The target was a UPF0175 family protein from Acidobacteriota, with this sequence: MDTVNVALPSALLKAAKLEEKNLSQEAARLLALELYREDKVSLERAAELCQTALAAFMDFAAKHGVPPLRYSLEDLEEERRSTDRLQV

The starting design was a minibinder of 94 residues: MSEEEEVEELIEELKKLSKTKKMKKFIKMMERLFEEGSDPSALKNALEFKLIALEGLLKILKKPPSEPLTEEEIQFVKNFYGEEIAERLIKIYQ

Predicted structure:
């Protein structure tokens, strides 16, 4: 896998509570999570990009307050129709 | 109750609450991961988070359209479903 090196302020790492031994992996997970949150990649692709098992990535996302399933407007309308039918 | 039993219970709860295509797809993925031996604690956390998101949405969808969403409800939808979904629901509940 091709990698890059970056310089980060040490105060940022201290504030994020990132340990040096896990820095590369945790940084990759945080970046992948942000790409997923911004709808730039699928959940499965985000997990792949940070080399994390899908279940573990979903757990990671949940712990950071990111739902593992995005709804489209079409999905919302289906839920609304289903709720209306149950109320009838 | 073991974590494996909790995962199964959470899956059944989701099935009771929603039968949409999106939820069925999610449940199938969770069942596959469970059978493949994924960590039950990881699956449990993901399922619990989804259950919270779903229950909150369904509660909102049951409101009379004549009741506007509260600030708390708007923030909930933004957090769990994003701005686009929130904007749509704000227009519906005026």
């Amino acid at each position: 896998m091709d990698t890059v090196n970056v310089a980060l302020p040490s105060a940022l790492l201290k504030a994020a509570k990132l340990e040096e031994k896990n820095l590369s992996q945790e940084a990759a997970r945080l970046l992948a999570l942000e790409l997923y949150r911004e709808d730039k990649v699928s959940l499965e692709r985000a997990a792949e990009l940070c080399q994390t098992a899908l279940a573990a990535f979903m757990d990671f996302a949940a712990k950071h307050g990111v739902p593992p399933l995005r709804y489209s407007l079409e999905d919302l309308e289906e839920e609304r129709r289903s709720t209306d039918r149950l109320q009838v | 109750m073991s974590e494996e039993e909790e995962v199964e219970e959470l899956i059944e709860e989701l099935k009771k609450l929603s039968k949409t295509k999106k939820m069925k797809k999610f449940i199938k993925m969770m069942e596959r991961l469970f059978e493949e031996g994924s960590d039950p604690s990881a699956l449990k956390n993901a399922l619990e988070f989804k259950l919270i998101a779903l229950e909150g949405l369904l509660k909102i969808l049951k409101k009379p359209p004549s009741e506007p969403l509260t600030e708390e409800e708007i923030q909930f939808v933004k957090n769990f479903y994003g701005e686009e979904i929130a904007e749509r629901l704000i227009k519906i509940y005026q």

The site centred on a target loop, G65 to S72, and the helices on either side. Before the loop, target L54, A55, M58 and D59 met binder helices 2 and 3. Within it, target P67, P68 and L69 lay against binder residues including F26, F49 and K50. Farther along, target Y71, L73 and L76 offered a hydrophobic patch to binder helices 3 to 5, bordered by charged side chains.

All structures and binding outcomes here came from computation, with no experiment behind them. Each mutant was made from, and compared with, the best design up to that point, called the reference. Mutations always refer to the binder.

The first mutant, F80->W, left predicted affinity about the same. In helix 4, the phenylalanine had rested against target P67, and the tryptophan did likewise. Aromatic rings generally sit well against proline, but the larger ring found no additional partner. The starting design remained the reference.

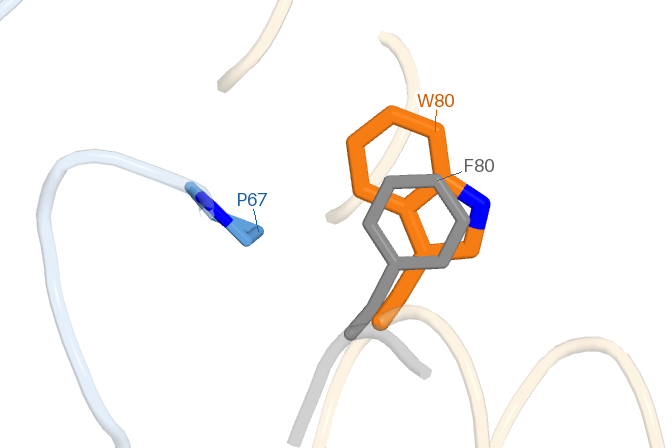
F80->W beside target P67, with the old side chain gray, the new one orange and target residues blue, as in all the close-ups. Throughout, dashed lines are the polar contacts of just the one model drawn; some don't hold up in repeat predictions, and the text doesn't count them.

With L61->A, predicted affinity was far lower. This helix 3 leucine had reached across target E79, R80 and T83, whereas alanine only grazed R80. Even charged and polar side chains have carbon atoms that a leucine can cover, and losing that cover probably explained the drop. The leucine stayed.

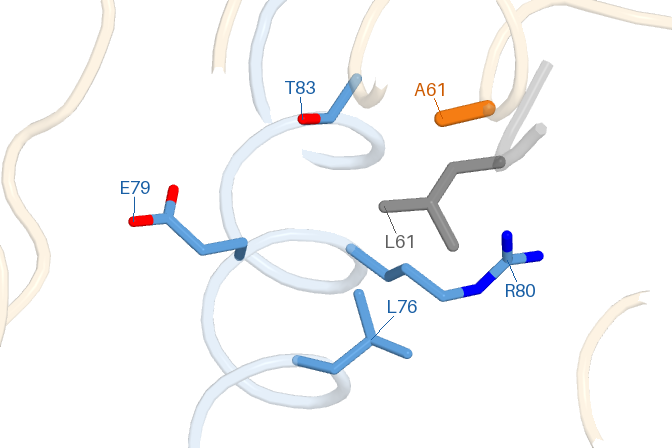
L61->A with target L76, E79, R80 and T83.

L58->F/R88->M was less likely to bind, by the model, and was set aside. The phenylalanine in helix 3 made fuller contact with target E79 than leucine had. In helix 5, arginine had lain along target L73 and L76 and formed a salt bridge with E77, while methionine kept only L73. That loss was a plausible cause, although the two mutations were not separated.

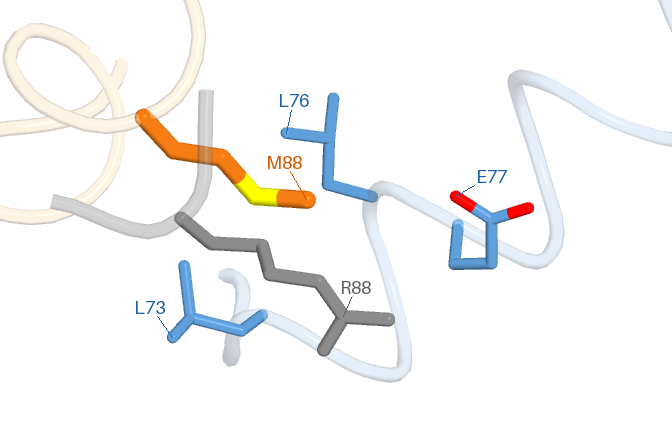
R88->M with target L73, L76 and E77.

For E13->K/F49->V, predicted affinity was higher, and this mutant became the reference. Binder position 13, in helix 1, had no lasting target contact with either side chain. In helix 3, the phenylalanine had spread over target A62, G65, V66 and P67. Valine touched just A62 and P67, and neighbouring binder K50 gained contact with target P68. A smaller side chain may have let the target loop settle more comfortably, though this pair alone could not establish that.

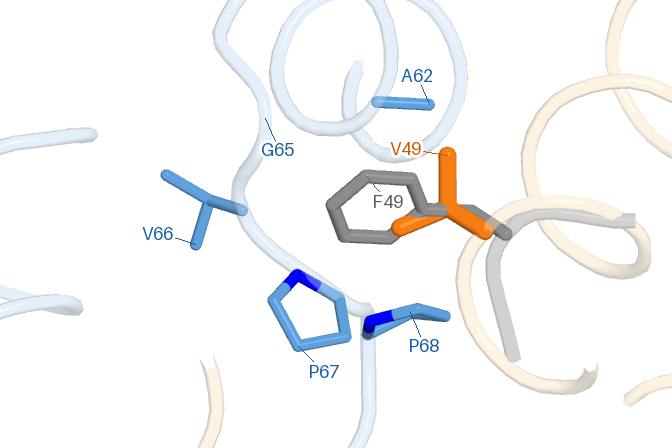
F49->V with target A62 and loop residues G65 to P68.

The model made S38->Y/K62->W far less likely to bind. Both larger residues turned glancing contacts into fuller ones, the tyrosine from a binder loop to target A55 and the tryptophan from helix 3 to target T83. Elsewhere, however, binder M29 lost target L54 and M58, and binder R88 came close to the like charge of target R80. The added bulk may have disturbed the wider fit, and neither mutation was kept.

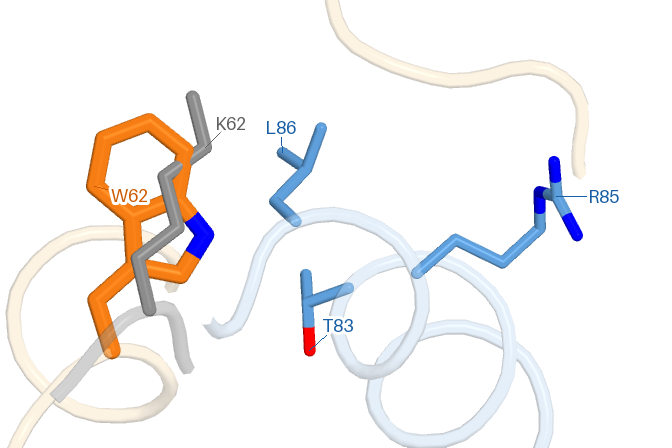
K62->W with target T83, R85 and L86.

Next came E8->K/F34->L, which had higher predicted affinity and became the reference. Neither position, in helices 1 and 2 respectively, made steady contact with the target before or after, so the contacts did not explain the gain. An effect on overall charge or on the binder's internal packing was possible.

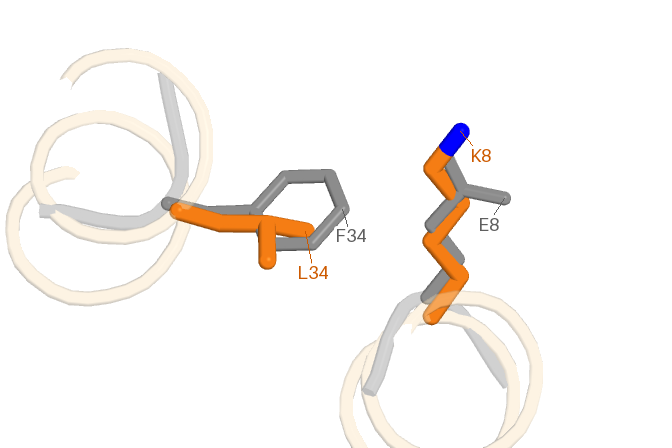
E8->K/F34->L, with no target residue near enough to be drawn.

L43->E/N45->L gave far lower predicted affinity and was dropped. In helix 3, L43 had brushed target A55 and M58, and glutamate made no persistent contact. Binder N45 had hydrogen-bonded to target D59, which a leucine side chain cannot do, and the replacement leaned on target K63 instead. Binder V49 and A53 also lost target P67. The missing bond, a charge in a formerly hydrophobic position, or both could have been responsible.

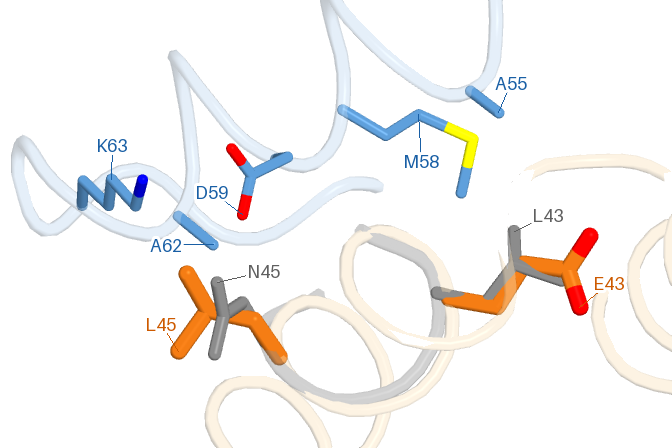
L43->E/N45->L with target A55, M58, D59, A62 and K63.

The single mutation N45->S lowered predicted affinity. Serine still hydrogen-bonded to target D59 and also nestled against it, so the contacts offered no clear explanation. Perhaps the longer amide of asparagine met the carboxylate with better geometry. Asparagine was retained.

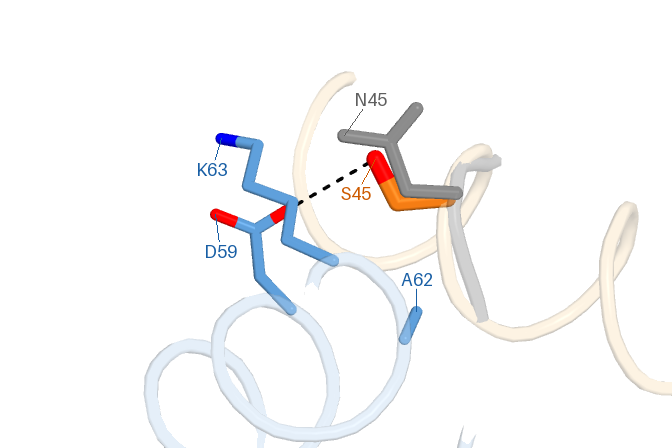
N45->S with target D59, A62 and K63.

V49->F, which restored the starting residue, was less likely to bind, by the model. The ring regained target G65 and V66 and added P68, but binder A53 and F80 both lost target P67. This mutant isolated position 49 and supported keeping valine. The bulky ring apparently made its own contacts at the expense of those around it.

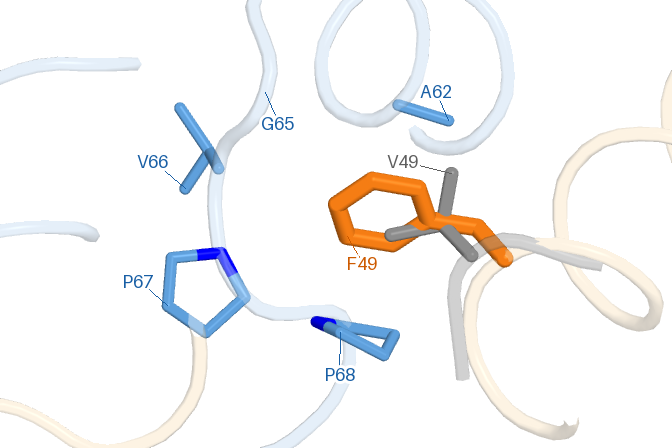
V49->F with target A62, G65, V66, P67 and P68.

With A46->I/I92->L, predicted affinity was lower, and the reference stood. In helix 5, leucine touched target R80 just as isoleucine had. In helix 3, the new isoleucine kept alanine's contact with target M58 and added D59, but binder F26, A42 and V49 lost target P68, A55 and P67, respectively. That pattern suggested crowding at position 46, without ruling out a cost at 92.

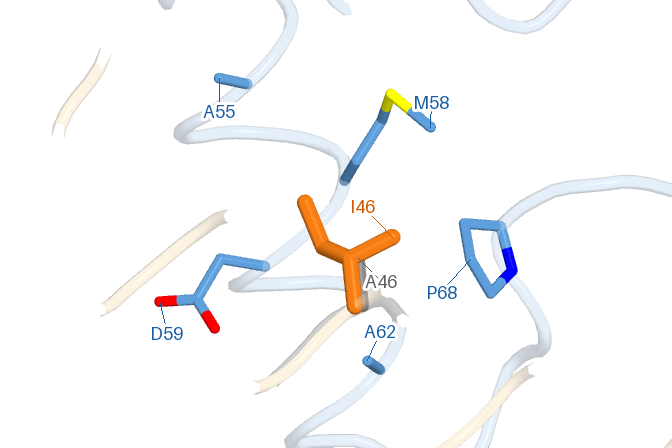
A46->I with target A55, M58, D59, A62 and P68.

L33->D/L89->P was far less likely to bind, by the model, and was discarded. In helix 2, aspartate traded a hydrophobic contact with target L54 for a hydrogen bond to its backbone and contact with target A53. In helix 5, proline gave up leucine's hold on target L76. The whole binder shifted, its F26 moving from target P68 and L69 to L54 and M58. Either a charge beside a hydrophobic patch or a proline within a helix could have unsettled the interface.

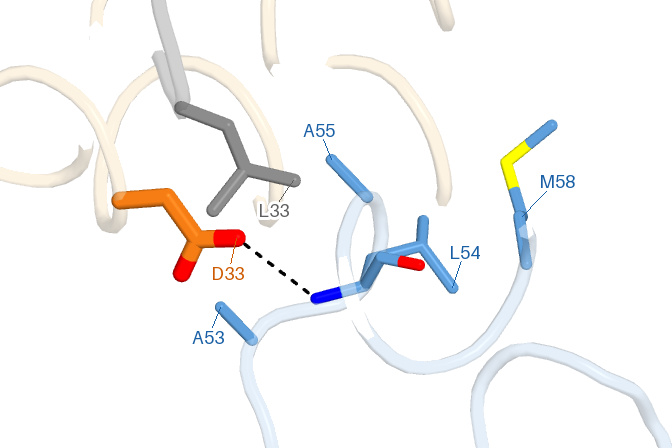
L33->D with target A53, L54, A55 and M58.

K50->Q raised predicted affinity and was carried forward as the reference. From helix 3, glutamine preserved lysine's contacts with target P68 and L69 and added a hydrogen bond to the L69 backbone. Loops often leave backbone groups available for pairing, and an amide can both donate and accept hydrogen bonds, so the new bond was the likely source of the gain.

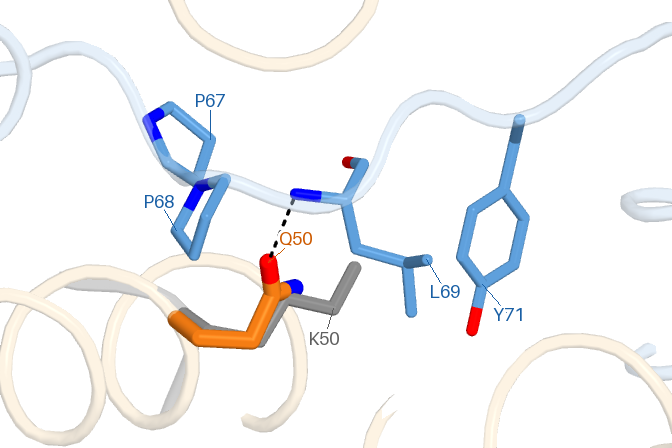
K50->Q with target P67, P68, L69 and Y71.

After K21->L/V49->A, predicted affinity was essentially unchanged, and so was the reference. Binder position 21, in helix 2, hydrogen-bonded to target E78 through its backbone, which leucine could do as well as lysine. Alanine at 49 still reached target A62 and P67, consistent with a small side chain being enough there.

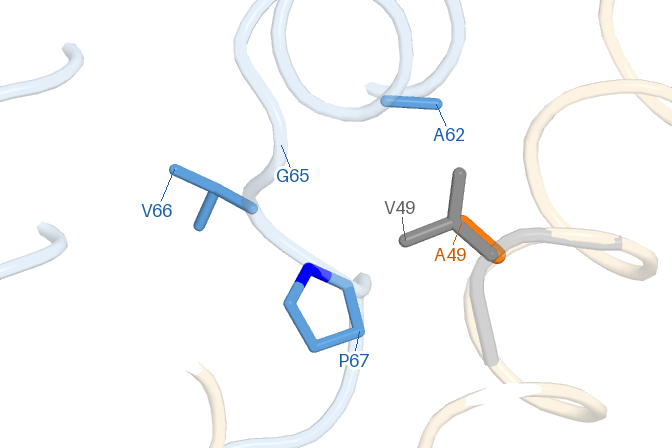
V49->A with target A62, G65, V66 and P67.

The model rated Q50->P/R88->K less likely to bind, and it was not adopted. Proline stayed against target P68 and L69 but lost the bond to the L69 backbone, and it may have strained helix 3. Lysine stayed against target L73 and L76 but, despite its charge, lost the salt bridge to E77. Each mutation removed a polar link, so neither could be singled out.

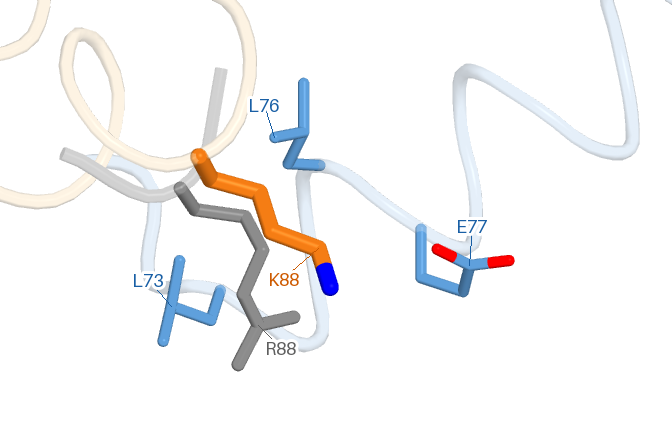
R88->K with target L73, L76 and E77.

L17->I/L61->M made little difference to predicted affinity, and the reference was kept. In helix 1, position 17 gave up only a marginal contact with target E79. Methionine at 61 covered target E79 and R80 as leucine did, suggesting that a long hydrophobic side chain supplied what alanine had lacked.

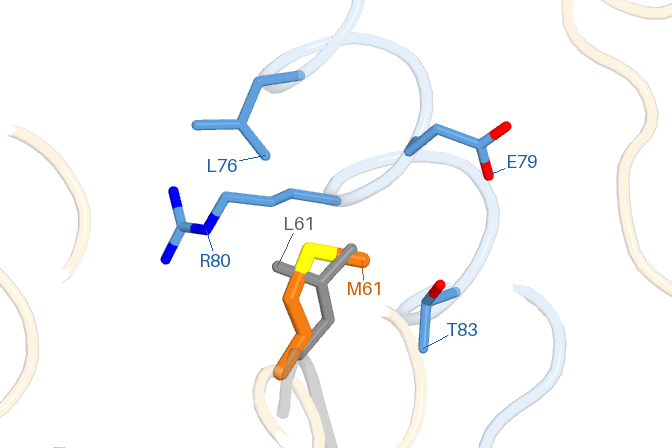
L61->M with target L76, E79, R80 and T83.

R88->H was about as likely to bind as the reference, by the model, and did not replace it. Histidine maintained the contacts with target L73 and L76 and exchanged the E77 salt bridge for a hydrogen bond. A salt bridge therefore seemed dispensable when both the packing and a polar link survived.

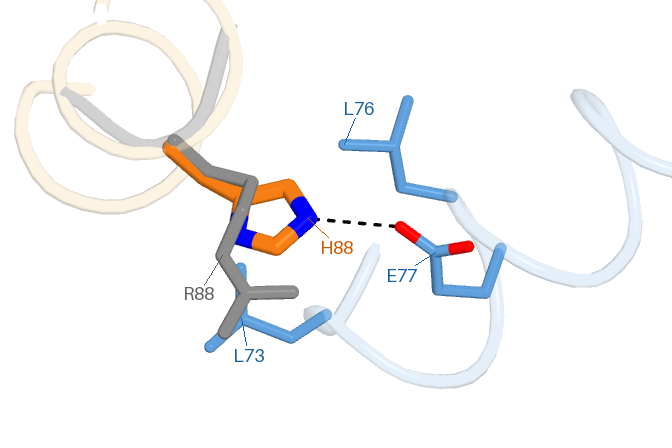
R88->H with target L73, L76 and E77.

For Y81->P, predicted affinity stayed roughly level, leaving the reference in place. The helix 4 tyrosine had rested on target Y71. Proline instead touched target P67 and R70 and made a backbone-to-backbone hydrogen bond with Y71, while binder F80 moved from target P67 to Y71. The new arrangement appeared to compensate for the missing aromatic ring.

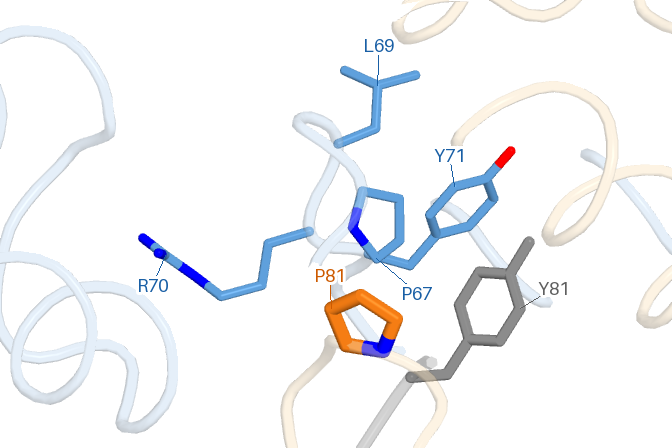
Y81->P with target P67, L69, R70 and Y71.

S18->R/L33->Y had lower predicted affinity and was not kept. In a binder loop, arginine replaced serine's hydrogen bond to target E79 with a salt bridge, touched target S82 and hydrogen-bonded to T83. The tyrosine kept target L54 and added M58. Meanwhile, binder A42, A46 and L57 lost target A55, M58 and L76, respectively. Those hydrophobic losses may have outweighed the local gains.

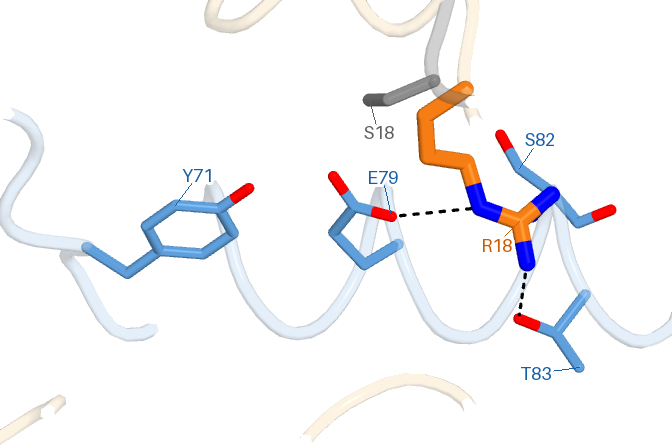
S18->R with target Y71, E79, S82 and T83.

The best design overall carried E8->K/E13->K/F34->L/F49->V/K50->Q. Its predicted affinity was far higher than that of the starting design, and its interface was modelled with confidence. Its sequence was: MSEEEEVKELIEKLKKLSKTKKMKKFIKMMERLLEEGSDPSALKNALEVQLIALEGLLKILKKPPSEPLTEEEIQFVKNFYGEEIAERLIKIYQ

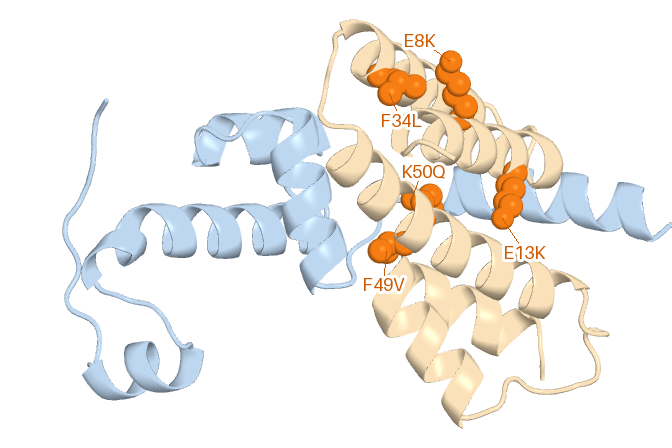
The final complex, with the target pale blue, the binder pale orange and the side chains that differ from the start as orange spheres.

Taken together, the predictions favored a binder that fitted closely around the target's central loop. That meant a small hydrophobic residue at binder position 49, valine or probably alanine, against target A62 and P67, and glutamine at 50 to bond with the target L69 backbone. Binder F26 supported that loop, and binder K22 tied it down beside a salt bridge to target D75.

On one flank, the favored designs kept binder M29, M30, L33 and a small A46 over target L54 and M58, with asparagine at 45 facing target D59. On the other, they covered target Y71, L73 and L76 with binder L57, I85 and L89. They had leucine or methionine at 61 across target E79 and R80, and arginine or histidine at 88 to combine packing with a polar link to target E77.

The predictions argued against phenylalanine at binder position 49, alanine at 61 and serine at 45. Less directly, since the evidence came from paired mutations, they discouraged acidic residues at 33 and 43, proline at 50 and 89, and extra bulk that gained contacts in one place while displacing hydrophobic contacts elsewhere.